# Minibinder design against a putative tick transposon protein

The target was a putative transposon protein from hard ticks (Ixodidae), and the sequence used may be just one domain of it.

Target sequence: MTMFNEITKHYKLQRRVYSPPHHKLNRAQSVQWRQLQTKSYRNLALLHAMYPEIYATAQCKDCKARASLEHILWECQVLNHSNENAASTDSLRARWLAVLLSSVLDDQLWAIQRAEEAARRQDLLADT

Starting minibinder, 93 residues: SKNLSKSDRKKIVRNLDMIDEYLDRLINEDLSDDEREKVEDEIMDHLVMVLRTMGLSPKEGMKYLNILMNMFGFGDDPEAFRRGLKAFDKYRQ

In silico complex, binder last:
Amino acid sequence: MTMFNEITKHYKLQRRVYSPPHHKLNRAQSVQWRQLQTKSYRNLALLHAMYPEIYATAQCKDCKARASLEHILWECQVLNHSNENAASTDSLRARWLAVLLSSVLDDQLWAIQRAEEAARRQDLLADT
Amino acid sequence: SKNLSKSDRKKIVRNLDMIDEYLDRLINEDLSDDEREKVEDEIMDHLVMVLRTMGLSPKEGMKYLNILMNMFGFGDDPEAFRRGLKAFDKYRQ
């Protein structure tokens, strides 16, 4: 706990850009919102790097490229093709980055719901 | 602290030293946006190795990673992140 207290003090002083979780989000949604902003949301590239004995591969289930967070959210052509409204990879990336700075509830819900779907397609169940 | 092996402690220190080197680059060099992103990714990789070596459960490891990365947050203040990493100095004994 002492290490967390020191880290948390620094965190509060330096955080300027990221909107906090909207107050109408539940606890699980608020945690997920923070995970998206810090690129620590569950993805096979991260989980394989941390726990290779449990997550034996970093490959995307759909296309075999490295399944980083960016990959499953906007780079994967197979996953993003199923979301027909995506224009280009660059356009979708810009939308995601703008949404992650938003304080609007509907934007935060959009991000969380899409991340949950992307993770589910990689067989990564919700976890806290 | 947990009962980490001598080898595990050395592995943690090695990764913390690499993070310090990358933080020095963020502080002292005029990096392009692409170079900065790559350096931040390297810091993340080394931090992941520190947390893995500490033997944290997946739930605890992901929680700690999220907290630490929020402090660093897109590399806005690498000196503040370095100060936060002093919590790991106990492994340097």

The starting site included the target's helical stretch at L46–M50, the loop after it, and Q35, T38 and S40, met mainly by binder helices 2 and 3. All structures here were modeled rather than measured, so every binding effect is a prediction. Each variant was made from, and compared with, the best design so far, called the template.

## 1. R52->E

The predicted effect of R52->E on binding was unfavorable. In binder helix 2, R52 had hydrogen-bonded to the backbone of target A49 and lain against M50 and P52. Glutamate is shorter and cannot donate that bond, which may explain why the variant had no reliable placement. The template was kept.

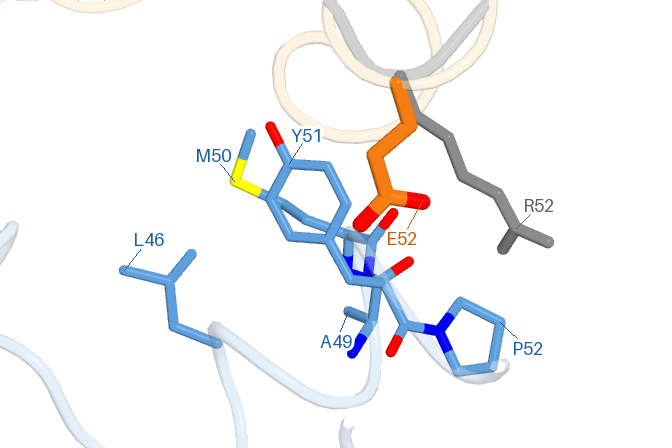
R52->E laid onto the earlier pose near target A49, M50 and P52, with the old side chain gray, the new one orange and target residues blue. These views use one predicted model apiece and draw its polar contacts as dashes; the text follows the consensus of the predictions, so the two can differ.

## 2. N70->E/G73->M

Put simply, N70->E/G73->M was predicted to make the binder stick far more tightly. In helix 3, N70 had touched target T38, while G73 had no stable contact. The pose shifted: M73 now covered T38, E70 met target R34, and binder M44 and F74 gained packing. An acid beside arginine and a hydrophobic side chain replacing glycine could both have helped, but neither was tested alone. This became the template.

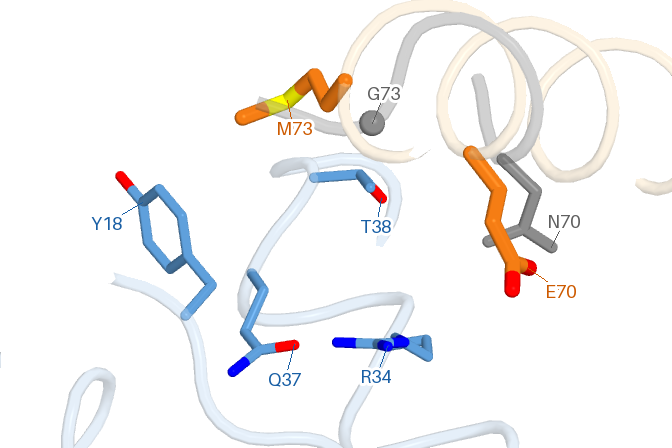
N70->E/G73->M near target R34 and T38, with the old binder laid onto the new pose.

## 3. F72->M

The F72->M variant had stronger predicted binding than the template. F72, in helix 3, had made no lasting contact, whereas M72 hydrogen-bonded through its backbone to target Y11. Binder I27, E29 and D30 also gained contacts with target Y11, Q14 and H10, respectively. Any residue offers that backbone, so flexible methionine probably helped indirectly, by letting the surfaces settle together. The change was carried forward.

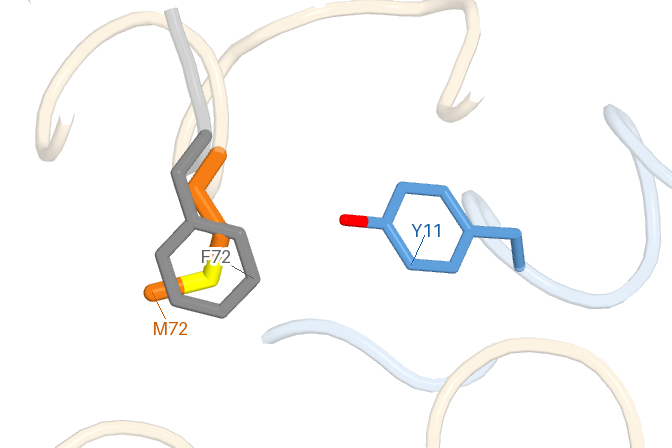
F72->M beside target Y11.

## 4. M44->K/M72->F

With M44->K/M72->F, binding was expected to be far poorer. M44, in helix 2, had rested on target K39, S40 and L46; lysine kept only a hydrogen bond to the K39 backbone. The pose moved, and restoring F72 undid the contacts gained in variant 3. Trading hydrophobic packing for a positive charge near K39 plausibly added to the cost. Neither change was kept.

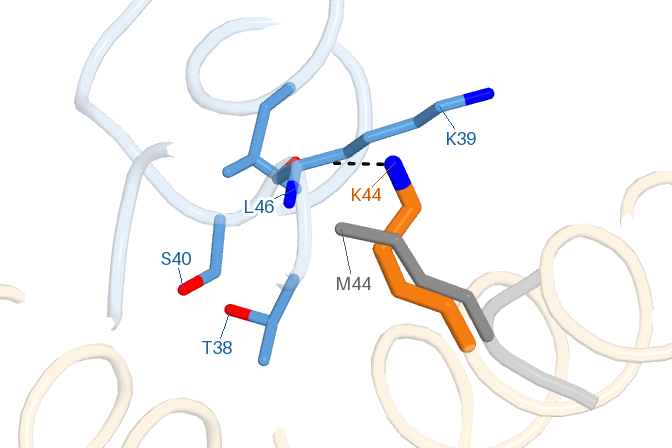
M44->K with target K39, S40 and L46.

## 5. I12->V/F74->I

The modeled effect of I12->V/F74->I on binding was favorable. Binder position 12, in helix 1, had no consistent target contact with either residue. At the end of helix 3, I74 retained phenylalanine's packing on target Y18, R34 and T38 but gave up Q37. Binder I27 gained contact with target I7, while D30 and N66 each lost a hydrogen bond. These mixed contacts did not explain the gain or assign it to either change. Both entered the template.

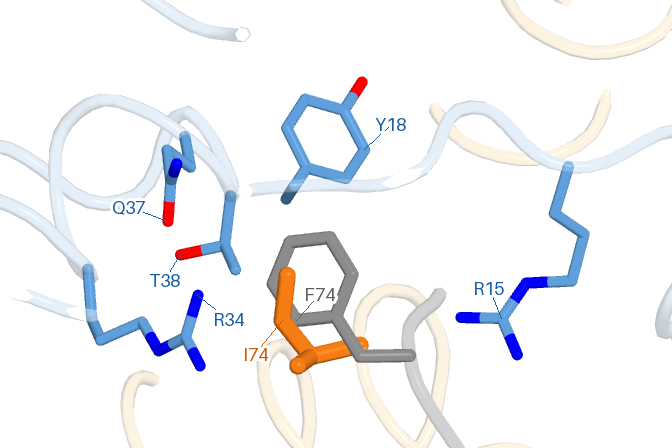
F74->I among target Y18, R34, Q37 and T38.

## 6. R52->M/M62->Y

R52->M/M62->Y was predicted to make the binder stick far less tightly, and no dependable pose emerged. Methionine could not supply R52's hydrogen bond to target A49. In helix 3, a rigid tyrosine replaced the M62 that had fitted against target L46 and L47. Losing arginine may have been enough to unseat the binder, so tyrosine's share was unclear. The template stood.

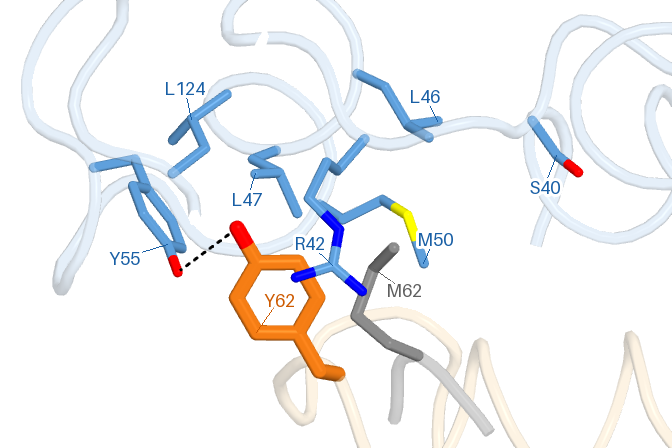
M62->Y near target L46, L47 and M50.

## 7. F81->I

For F81->I, computed binding was stronger than the template's. Neither residue at this helix 4 position held a contact with the target. Elsewhere, binder D33 met target R16, E37 formed a salt bridge with it, and N66 hydrogen-bonded to target Q35, while binder L26 and I27 lost their packing. The smaller side chain may have altered how the binder's helices sat together. This became the template.

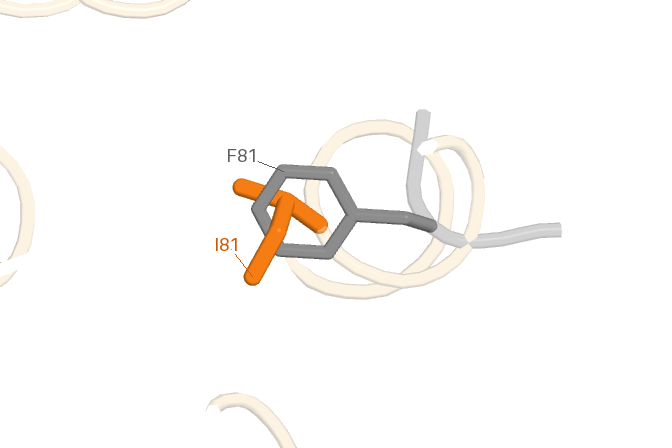
F81->I, with the old binder laid onto the new pose and no target residue close enough to draw.

## 8. S57->Q

With S57->Q, binding was expected to be comparable. This residue, in the loop between binder helices 2 and 3, hydrogen-bonded to target Y51 through its backbone before and after. The side chain apparently mattered little, and the template kept serine.

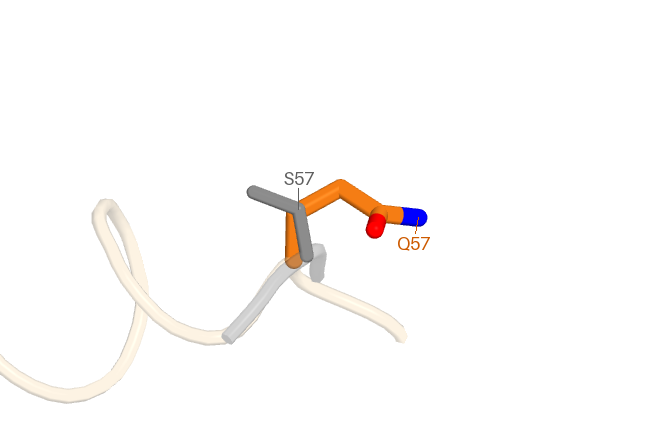
S57->Q, with no target residue close enough to draw.

## 9. P58->Y

The computed effect of P58->Y on binding was unfavorable. At the start of helix 3, proline had nestled against target Y51 and I54. Tyrosine reached L47, Y51 and Y55, but binder L56 lost its backbone bond to Y51, and the D33 contact and N66's bond to target Q35 also went. Proline's compact, rigid ring probably held the neighboring loop in place. P58 stayed.

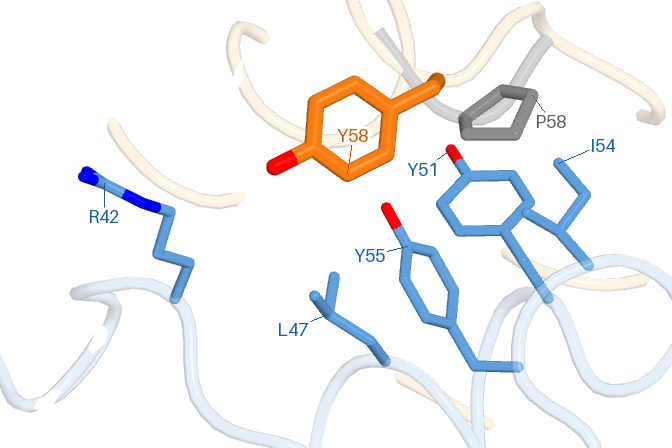
P58->Y among target L47, Y51, I54 and Y55.

## 10. S57->Y

In short, S57->Y was predicted to leave the binder sticking about as before. The backbone bond to target Y51 survived again. Binder L51 and M62 gained packing on target M50, and M62 also on Y51, while N66 lost bonds to target Q35 and the S40 backbone. These shifts may have offset each other. The template was unchanged.

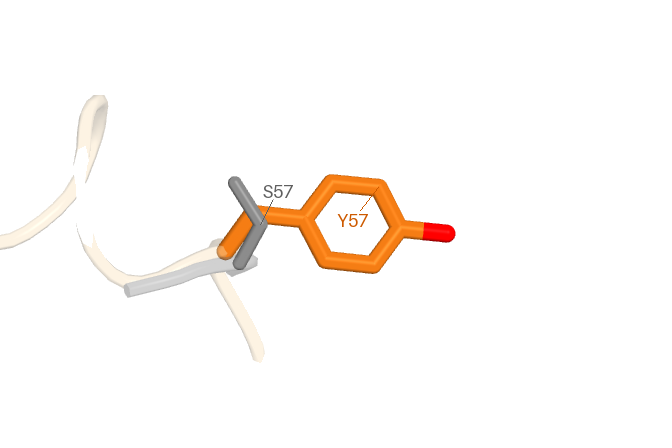
S57->Y, with no target residue near enough to be shown.

## 11. E40->A/L65->V

Modeled binding of the E40->A/L65->V variant was weaker than the template's. Binder position 40, in helix 2, had no regular contact either way. In helix 3, L65 had pressed on target L46, whereas the shorter valine touched M50 instead. Binder E37 also stopped packing on target K39. Losing the leucine pairing was a plausible cause, though valine was not tested alone. Both changes were dropped.

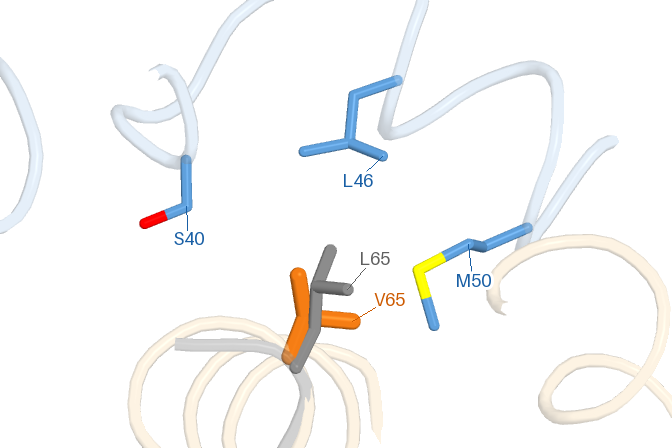
L65->V near target L46 and M50.

## 12. R52->F

With R52->F, binding was expected to be far poorer, and again the binder could not be placed reliably. Phenylalanine offered hydrophobic bulk for target M50 and P52 but no donor for the A49 backbone. Every replacement tried here lacked that donor, suggesting that arginine's hydrogen bond anchored the pose. R52 was retained.

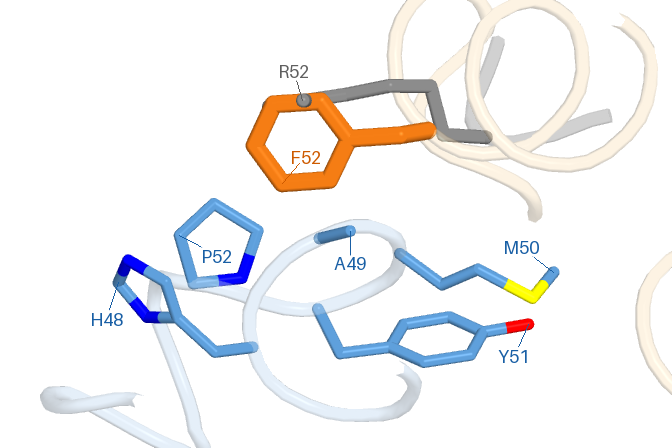
R52->F laid onto the earlier pose near target A49, M50 and P52.

## 13. I74->A

The predicted effect of I74->A on binding was strongly unfavorable. Isoleucine had spanned target Y18, R34 and T38, while alanine reached only R34. Salt bridges from binder E37 to target R16 and from binder D76 to target R15 also disappeared. A methyl group was probably too small to fill this patch and steady the nearby charged pairs. The template kept I74.

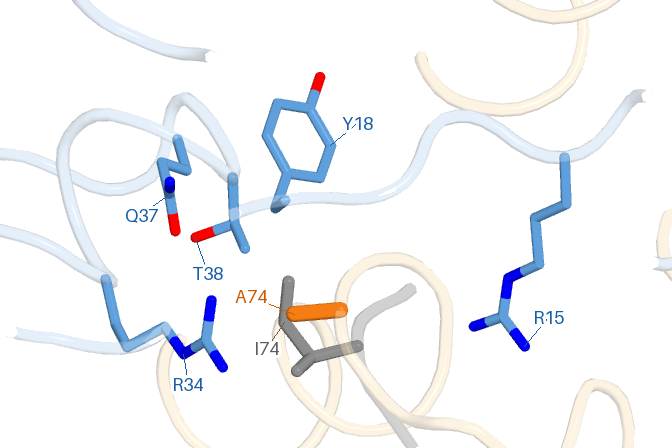
I74->A among target R15, Y18, R34 and T38.

## 14. M73->Q/I74->N

Put simply, M73->Q/I74->N made the binder stick far less tightly in the prediction. Q73 still lay on target T38 and added a backbone bond to R15, but N74 only grazed R15, Y18 and R34. Binder D30 and R36 gained bonds to target Q14 as N66 lost those to Q35 and the S40 backbone. The new polar contacts apparently could not replace hydrophobic packing. The pair was not adopted.

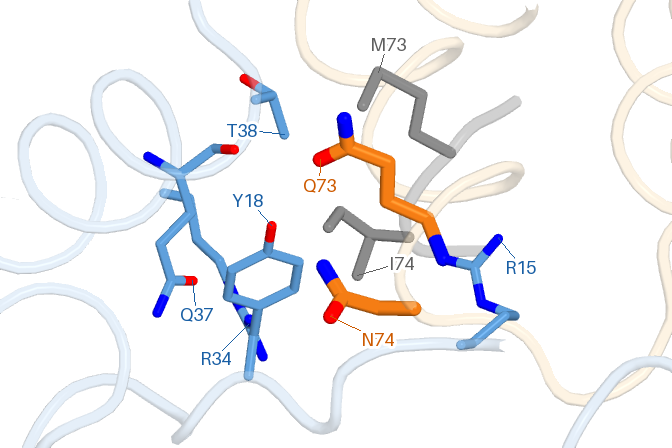
M73->Q/I74->N near target R15, Y18, R34 and T38.

## 15. L56->F/I74->V

The L56->F/I74->V variant had far weaker predicted binding than the template. In the binder loop, L56 had hydrogen-bonded through its backbone to target Y51, which F56 merely brushed. V74 kept target Y18 and R34 but, like alanine and asparagine, missed T38. Two separate parts of the interface loosened, and either could have driven the loss. The template stood.

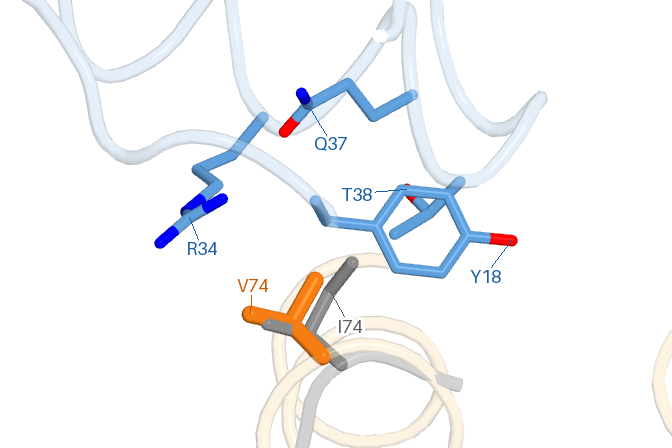
I74->V with target Y18, R34 and T38.

## 16. L65->Y

With L65->Y, binding was expected to be far poorer. Tyrosine kept leucine's contact with target L46 and added S40, which binder M69 also reached. However, binder D33 and E37 lost their hold on target R16, and E37 its packing on K39. The larger ring may have wedged helix 2 out of position. L65 was kept.

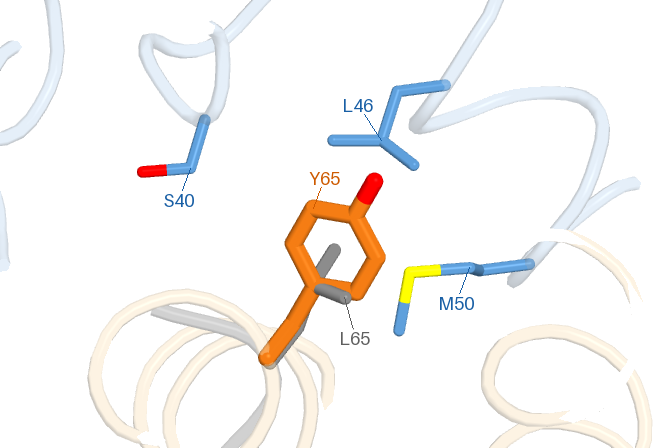
L65->Y near target S40, L46 and M50.

## The resulting design

Variant 7 was the best overall, with a confidently modeled interface and far better predicted binding than the start. It carried I12->V/N70->E/F72->M/G73->M/F74->I/F81->I.

Final sequence: SKNLSKSDRKKVVRNLDMIDEYLDRLINEDLSDDEREKVEDEIMDHLVMVLRTMGLSPKEGMKYLNILMEMMMIGDDPEAIRRGLKAFDKYRQ

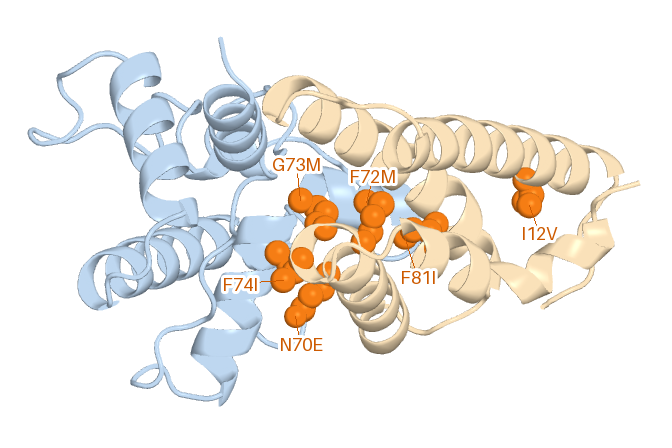
The final complex, with the target pale blue, the binder pale orange and side chains differing from the start as orange spheres.

## What the target wants

Around target L46–P52, the predictions favored binder R52, which combined packing with a hydrogen bond to the A49 backbone. Aliphatic side chains at binder 44, 48, 62 and 65 covered the adjacent hydrophobic surface, with leucine preferred at 65. Binder L56 and P58 supported the contact with target Y51, while position 57 tolerated both glutamine and tyrosine.

Around target Y18, R34 and T38, the predictions favored methionine at binder 73 and a hydrophobic residue at 74 large enough to reach all three, as isoleucine did. Binder N66 supplied nearby hydrogen bonds. Acids at binder 34, 37, 41, 70 and 76 paired with target R15, R16, R34 and K39, though none was tested alone. Methionine at binder 72 and isoleucine at 81 were preferred to phenylalanine, probably for indirect reasons.

The predictions argued against replacing binder R52, shrinking I74 or putting tyrosine at 58 or 65. Lysine at 44 and phenylalanine at 56 were also suspect, but appeared only in paired changes. Extra local contacts did not improve predicted binding when established packing, hydrogen bonds or salt bridges were lost elsewhere.